Student: The target is the bacterial mRNA-degrading toxin RelE: MVVQYNKKFLKDLSSLPKKDRDKIENFVFDEINQYNSSSEINKLEKLSGYQHYYKIRFGNFRIGIKLENESLTFERVLHRKEIYKLFP
The starting antibody Fv, numbered sequentially along each chain, is: VH: EVQLVESGGGLVRPGRSLRLSCTVSGFTLSDFAMSWVRQAPGKGLEWISFILSKRNGGTKEYAASVKGRFTISRDDSKNIAYLQMNSLKTEDTAVYYCTRLDFGYDDDGPSLKIDVWGQGTTVTVSS VL: DIQMTQSPSSLSASVGDRVTITCRTSQDINYYLAWYQQKPGKAPKLLIFDADILHTGVPSRFSGSGSGTVFTLTISSLQPEDFAAYYCQQGSGNSITFGQGTRLEIK

Computed backbone of the complex, before any changes:
Amino acid sequence: MVVQYNKKFLKDLSSLPKKDRDKIENFVFDEINQYNSSSEINKLEKLSGYQHYYKIRFGNFRIGIKLENESLTFERVLHRKEIYKLFP
Amino acid sequence: EVQLVESGGGLVRPGRSLRLSCTVSGFTLSDFAMSWVRQAPGKGLEWISFILSKRNGGTKEYAASVKGRFTISRDDSKNIAYLQMNSLKTEDTAVYYCTRLDFGYDDDGPSLKIDVWGQGTTVTVSS
Amino acid sequence: DIQMTQSPSSLSASVGDRVTITCRTSQDINYYLAWYQQKPGKAPKLLIFDADILHTGVPSRFSGSGSGTVFTLTISSLQPEDFAAYYCQQGSGNSITFGQGTRLEIK
Repeated sequence: MVVQYNKKFLKDLSSLPKKDRDKIENFVFDEINQYNSSSEINKLEKLSGYQHYYKIRFGNFRIGIKLENESLTFERVLHRKEIYKLFP
Repeated sequence: EVQLVESGGGLVRPGRSLRLSCTVSGFTLSDFAMSWVRQAPGKGLEWISFILSKRNGGTKEYAASVKGRFTISRDDSKNIAYLQMNSLKTEDTAVYYCTRLDFGYDDDGPSLKIDVWGQGTTVTVSS
Repeated sequence: DIQMTQSPSSLSASVGDRVTITCRTSQDINYYLAWYQQKPGKAPKLLIFDADILHTGVPSRFSGSGSGTVFTLTISSLQPEDFAAYYCQQGSGNSITFGQGTRLEIK
């Protein structure tokens, strides 16, 4: 599984509160590498109405993901009230 | 368009069995958890069972009122979910809704909500 | 199991009124509460999820608030099509629970 990071995601991440940022950084830069395929990621939720887009929950925040052919791109990380307006 | 279409309801005598089917379209079933909710005539909503996606372990859970008698299952290749109802009782008389669950996993554990409902199929258990 | 209690169980209101329905939970459920509308003879529809996020296509006169154990659904200016039953729902761990419902009737 190939993991990529959109520049918008990295900018979003830098603006998060420290507590939430630390948890999310651990997942997206460390834990994600333990998975061999996307089907193993139990936190992954389908984004209804979009073919290649998924989300992951972390408290009040949502990670927006594009997944195609086992290429997983972290696209955005936004507050739960914003992600459904701005992602994908 | 996302749709859930229930079938298999009808009139059945106590002690007998029925199998409800839920055919889904407009989305990939394997991406979602699924649930059944029933509503007796003039009553509120009662959750019956859910089945998680394969990604979330395929875990099945049941309300106490049906545990041991009802079995939920799914066939992701056919985009169909099922509810096998055995040893039916008159109190099982209800409209049965197939539902799609939005399953989330958070720091505090899993959370579930229903984001899509079918139109329902009526089961009447009567002598 | 988490107990869900709605209040009131029924109410009468006029078109244009502001209406508030309360859902109380026996345990802290953070913000993981959903609201559904059900018209007679129809399946329920999702109105609000995660306590205060409006589902796609739901009119802006509907709003939700709350966290923890107390949640509210508000309709700011009642319309004829809003006379229905309303249910709150939580789903944590291994079960899903609905409130007993609130029937909103025209006065």
All structures and binding outcomes here are computational predictions, not measurements.

Step one changes H:arginine 55 to methionine and L:phenylalanine 49 to tyrosine. What happens?

Tutor: The pair is expected to hurt badly. H:Arg55, in CDR-H2, hydrogen-bonds to the target's Ile41 backbone and rests against Ile41, Asn42 and Leu44, while framework residue L:Phe49 meets target Tyr84. The variant has no reliable pose, and neither mutation can be singled out.

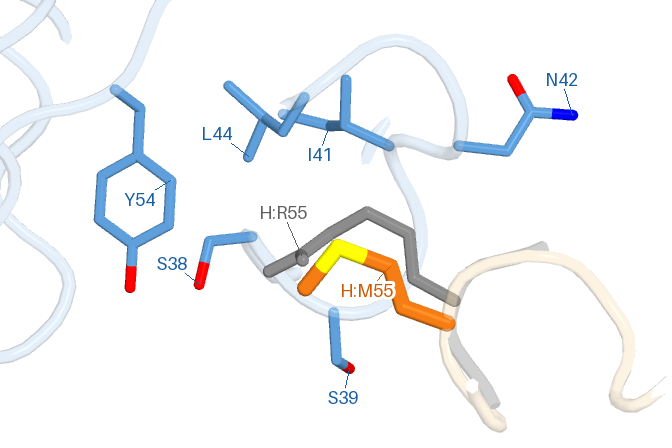
H:arginine 55 to methionine near target Ile41, Asn42 and Leu44, with the old side chain gray, the new orange and target residues blue. These views use one predicted model apiece and draw its polar contacts as dashes; the text follows the consensus of the predictions, so the two can differ.

Student: What about H:arginine 55 to methionine with H:phenylalanine 32 to tyrosine?

Tutor: This too is expected to hurt greatly. H:Phe32 originally lies against target Lys46, but the new binding arrangement is uncertain. Suspicion falls on the shared methionine, which lacks arginine's hydrogen-bond donors, though it is not tested alone.

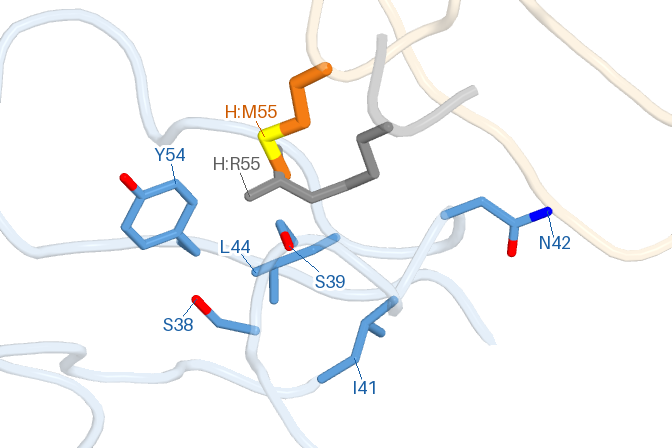
H:arginine 55 to methionine beside target Ile41, Asn42 and Leu44.

Student: And L:tyrosine 31 to phenylalanine?

Tutor: That is expected to help, and it becomes the incumbent. In CDR-L1, the tyrosine hydrogen-bonds to target Arg62 and the Gly59 backbone, and leans on Arg80. Phenylalanine gives up those bonds but packs against Gly59, Asn60 and Arg80. The ring's fit apparently matters more than the hydroxyl.

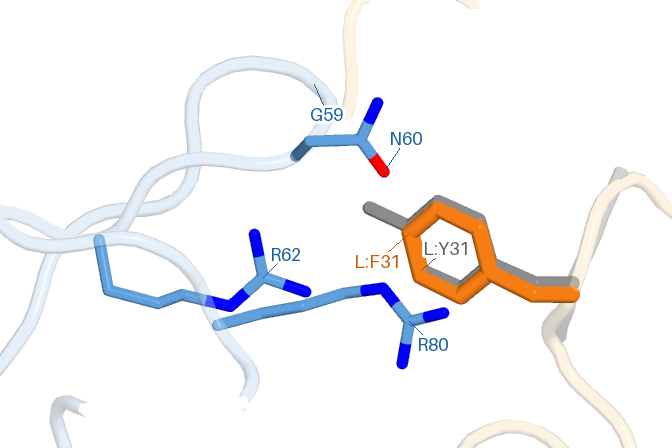
L:tyrosine 31 to phenylalanine among target Gly59, Asn60, Arg62 and Arg80.

Student: In CDR-H3, what of H:tyrosine 105 to isoleucine with H:aspartate 106 to asparagine?

Tutor: Together they are expected to help greatly, and both carry forward. Tyrosine packs against target Lys43, while isoleucine reaches Asn42 too. H:106 trades a hydrogen bond to the target's Gly59 backbone for one to Arg57, and H:Asp107 takes over at Gly59. The loop may fit better, but the credit cannot be divided.

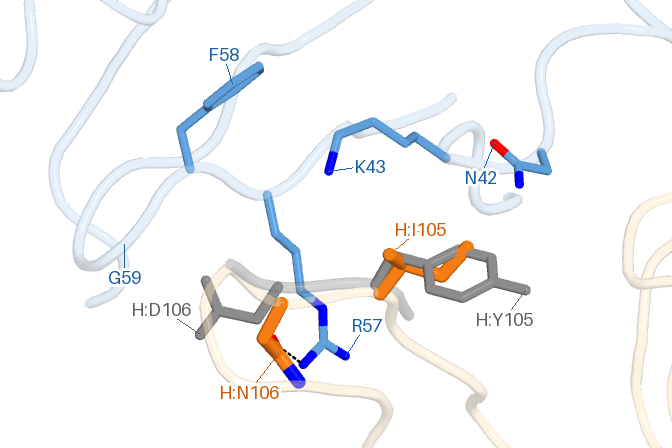
H:tyrosine 105 to isoleucine and H:aspartate 106 to asparagine near target Asn42, Lys43, Arg57 and Gly59.

Student: How do H:aspartate 115 to glycine and L:isoleucine 53 to threonine fare?

Tutor: They are expected to hurt severely. In the incumbent, H:Asp115 grazes target Ser48, and L:Ile53 sits against target Lys81 and Tyr84. No dependable pose emerges. Glycine might loosen CDR-H3, or threonine might offer too little nonpolar surface.

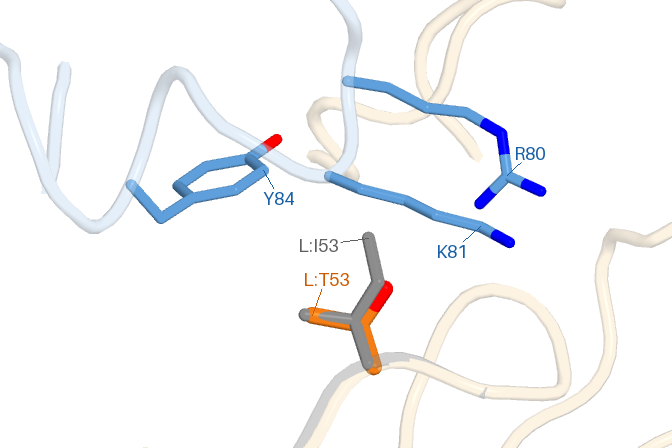
L:isoleucine 53 to threonine, overlaid on the earlier design's pose, near target Arg80, Lys81 and Tyr84.

Student: What does H:lysine 54 to glycine do?

Tutor: It is expected to make little difference, so the incumbent stays. Neither residue keeps a steady target contact, which suggests this CDR-H2 side chain contributes little.

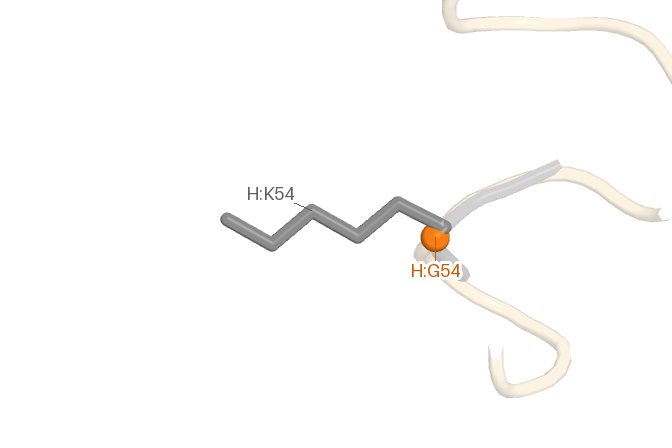
H:lysine 54 to glycine, with no target residue close enough to draw.

Student: And next door, H:arginine 55 to valine?

Tutor: Alone, it is expected to hurt badly. The incumbent's arginine bonds to the backbones of target Ser38 and Ile41 and packs along Ile41, Asn42 and Leu44. Valine keeps only the Asn42 contact, and H:Ile105 loses target Lys43. Reach and hydrogen-bond donors both seem important, consistent with the methionine variants.

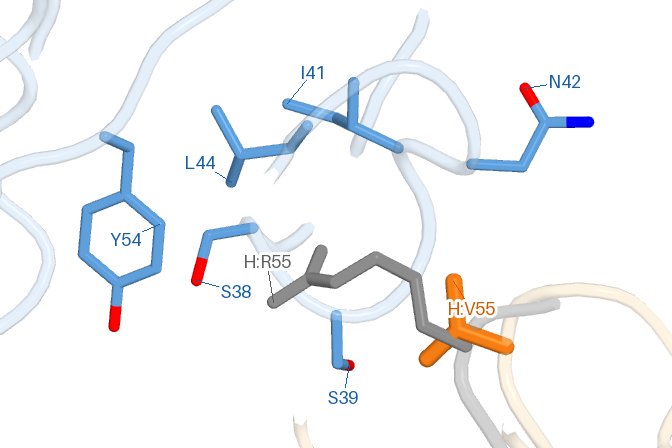
H:arginine 55 to valine near target Ser38, Ile41, Asn42 and Leu44.

Student: What about L:aspartate 52 to glutamate?

Tutor: Predicted binding is about the same, and aspartate stays. Both acids form salt bridges from CDR-L2 to target Arg80 and Lys81, with glutamate adding some packing on Lys81. Charge seems to count more than length.

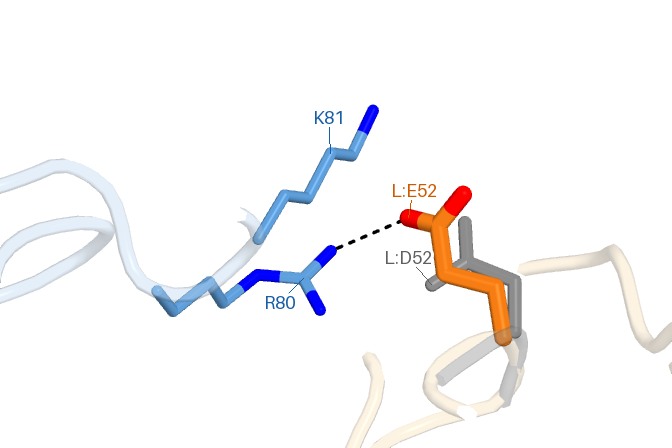
L:aspartate 52 to glutamate beside target Arg80 and Lys81.

Student: Suppose we change H:asparagine 56 to aspartate.

Tutor: That is expected to hurt considerably. Asparagine hydrogen-bonds to the target's Asn42 backbone, whereas aspartate only brushes that residue, plausibly because it cannot donate to a carbonyl. Despite new contacts elsewhere, H:Arg55 loses its Ser38 bond and Ile41 packing, and H:Phe32 leaves target Lys46.

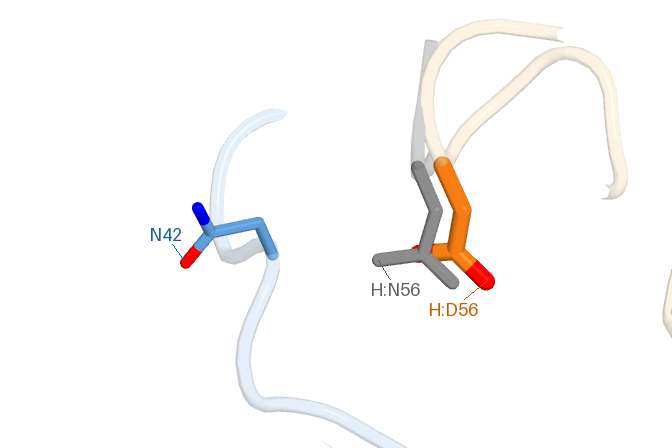
H:asparagine 56 to aspartate beside target Asn42.

Student: And H:isoleucine 105 to glutamate?

Tutor: It is expected to hurt sharply. Packing against target Asn42 and Lys43 gives way to glancing contacts with Lys43, Glu45 and Arg57, and H:Asn106 loses its Arg57 hydrogen bond. The acid gains no salt bridge, so this spot appears to prefer a nonpolar side chain despite the nearby positive charges.

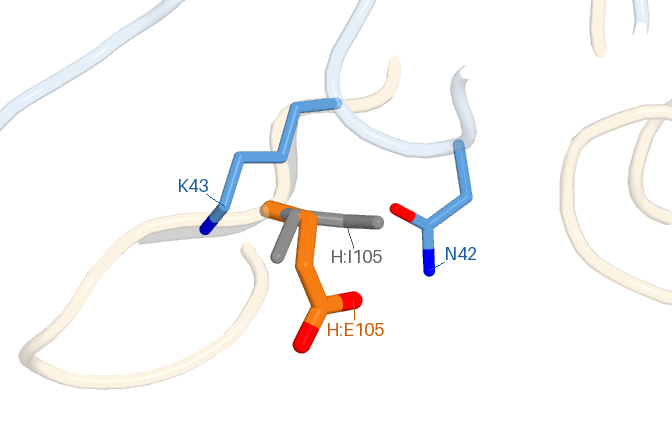
H:isoleucine 105 to glutamate near target Asn42 and Lys43.

Student: What happens with H:glycine 104 to proline?

Tutor: This is expected to hurt heavily. Glycine just skims target Glu45 and Arg57, and the proline variant cannot be placed with confidence. CDR-H3 may need glycine's small size or backbone freedom here.

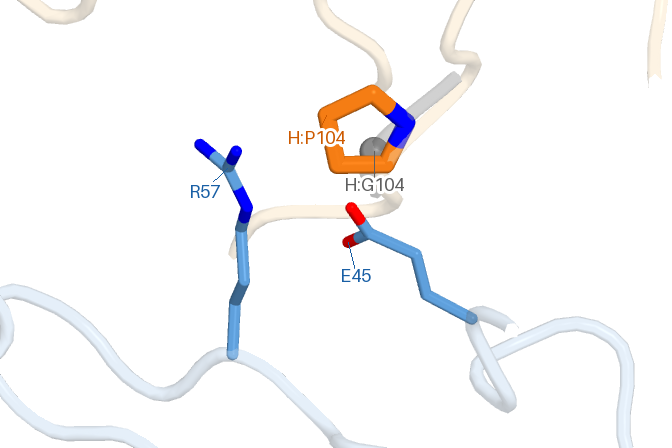
H:glycine 104 to proline near target Glu45 and Arg57.

Student: How about H:asparagine 56 to leucine with H:arginine 100 to glutamine?

Tutor: The combination is expected to hurt greatly. Leucine touches target Asn42 without the backbone bond, and glutamine loses arginine's hydrogen bond to target Ser48. H:Arg55 also sheds several contacts. Gains, including a salt bridge from H:Asp31 to target Lys46, apparently fall short, though the blame cannot be assigned.

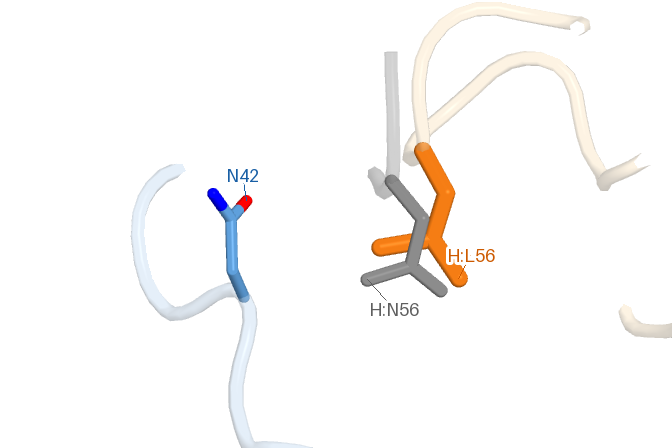
H:asparagine 56 to leucine beside target Asn42.

Student: And H:glycine 104 to aspartate with H:isoleucine 105 to tyrosine?

Tutor: They are expected to hurt badly, with no trustworthy pose. Tyrosine undoes an earlier mutation that reached target Asn42, while aspartate could crowd the loop or repel target Glu45. Either might be responsible.

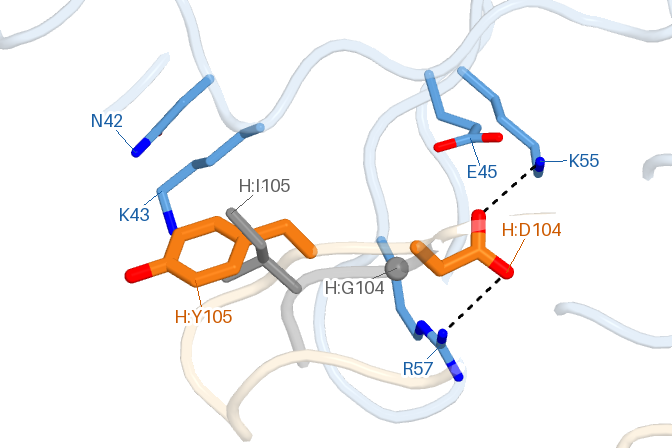
H:glycine 104 to aspartate and H:isoleucine 105 to tyrosine near target Asn42, Lys43, Glu45 and Arg57.

Student: What of H:phenylalanine 103 to leucine with H:aspartate 115 to asparagine?

Tutor: These are expected to hurt substantially. Before and after, H:103 only grazes target Glu45 and H:115 target Ser48, so their own contacts do not explain it. The loop may shift: H:Ile105 loses target Asn42 and H:Ser111 its bond to target Arg57, although other contacts form.

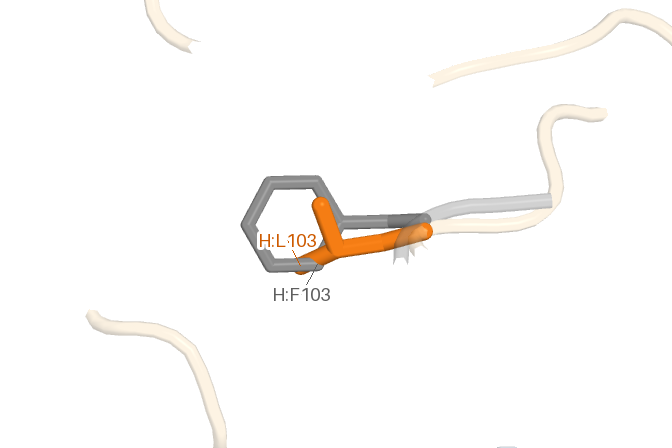
H:phenylalanine 103 to leucine, with no target residue close enough to draw.

Student: And H:asparagine 56 to tyrosine with H:aspartate 107 to glutamate?

Tutor: That pairing is expected to hurt a great deal. Tyrosine bonds to the backbones of target Asn42 and Leu44, but H:Arg55 loses packing on Ile41 and Leu44, and H:Ile105 on Asn42. Glutamate keeps the salt bridge to target Lys23 but drops the Gly59 backbone bond. Larger side chains may displace useful contacts at either site.

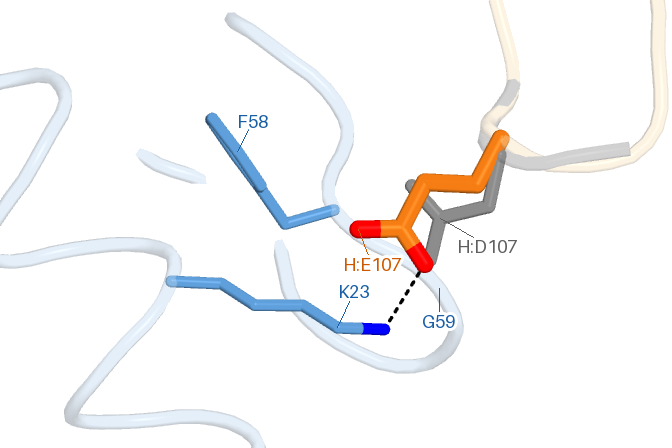
H:aspartate 107 to glutamate near target Lys23, Phe58 and Gly59.

Student: What about H:lysine 113 to serine?

Tutor: It is expected to help, and it joins the incumbent. This CDR-H3 lysine sits near the like-charged target Arg57, while serine makes no lasting contact, so relief of repulsion is the likely reason. H:Arg55 and H:Ile105 gain hydrogen bonds to the backbone at target Leu44 and Lys43 respectively, and H:Asn106 now packs against Arg57 instead of bonding to it.

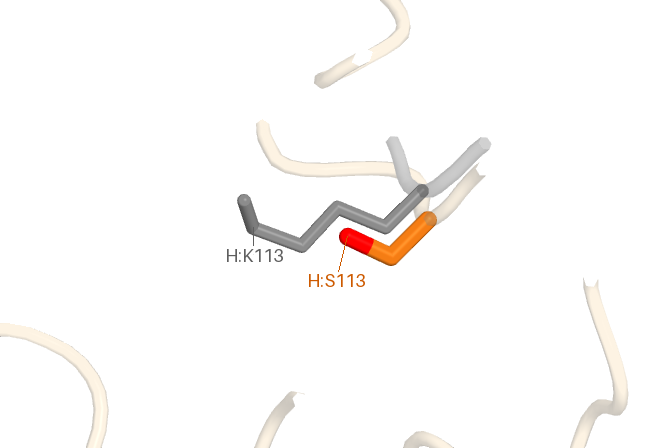
H:lysine 113 to serine, with no target residue close enough to draw.

Student: Which design is best overall?

Tutor: The one combining L:Phe31, H:Ile105, H:Asn106 and H:Ser113 has a confidently modelled interface and is predicted to bind far better than the start: VH: EVQLVESGGGLVRPGRSLRLSCTVSGFTLSDFAMSWVRQAPGKGLEWISFILSKRNGGTKEYAASVKGRFTISRDDSKNIAYLQMNSLKTEDTAVYYCTRLDFGINDDGPSLSIDVWGQGTTVTVSS VL: DIQMTQSPSSLSASVGDRVTITCRTSQDINFYLAWYQQKPGKAPKLLIFDADILHTGVPSRFSGSGSGTVFTLTISSLQPEDFAAYYCQQGSGNSITFGQGTRLEIK

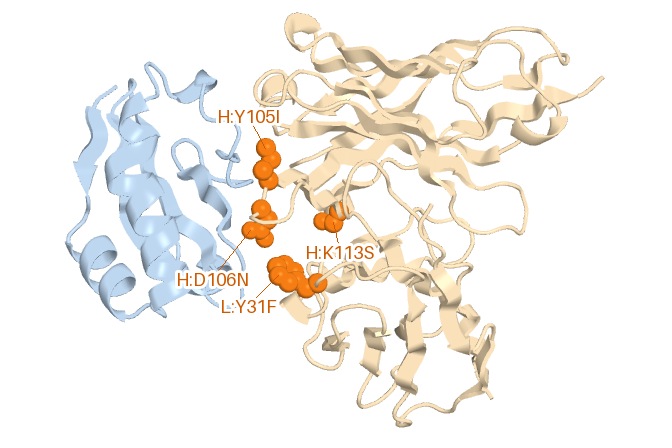
The whole final complex, with the target pale blue, the binder pale orange and side chains that differ from the start as orange spheres.

Student: So what does this target want?

Tutor: The predictions favor long, hydrogen-bond-donating H:Arg55 and small, neutral H:Asn56 along the target's backbone from Ser38 to Leu44, with nonpolar H:Ile105 against Asn42. They favor a plain aromatic ring at L:31 beside target Arg80.

The best model also pairs acids with the target's basic residues: H:Asp102 with Lys55 and Arg57, H:Asp107 with Lys23, L:Asp50 with Arg62, and either acid at L:52 with Arg80 and Lys81. L:Phe49 and L:Ile53 cover target Tyr84, H:Phe32 meets Lys46, H:Arg100 bonds to Ser48, and H:Asn106 lies against Arg57 and Gly59.

The predictions argue against shortening H:Arg55, replacing H:Gly104 with proline, putting acids at H:56 or H:105, or keeping a positive charge at H:113 beside target Arg57.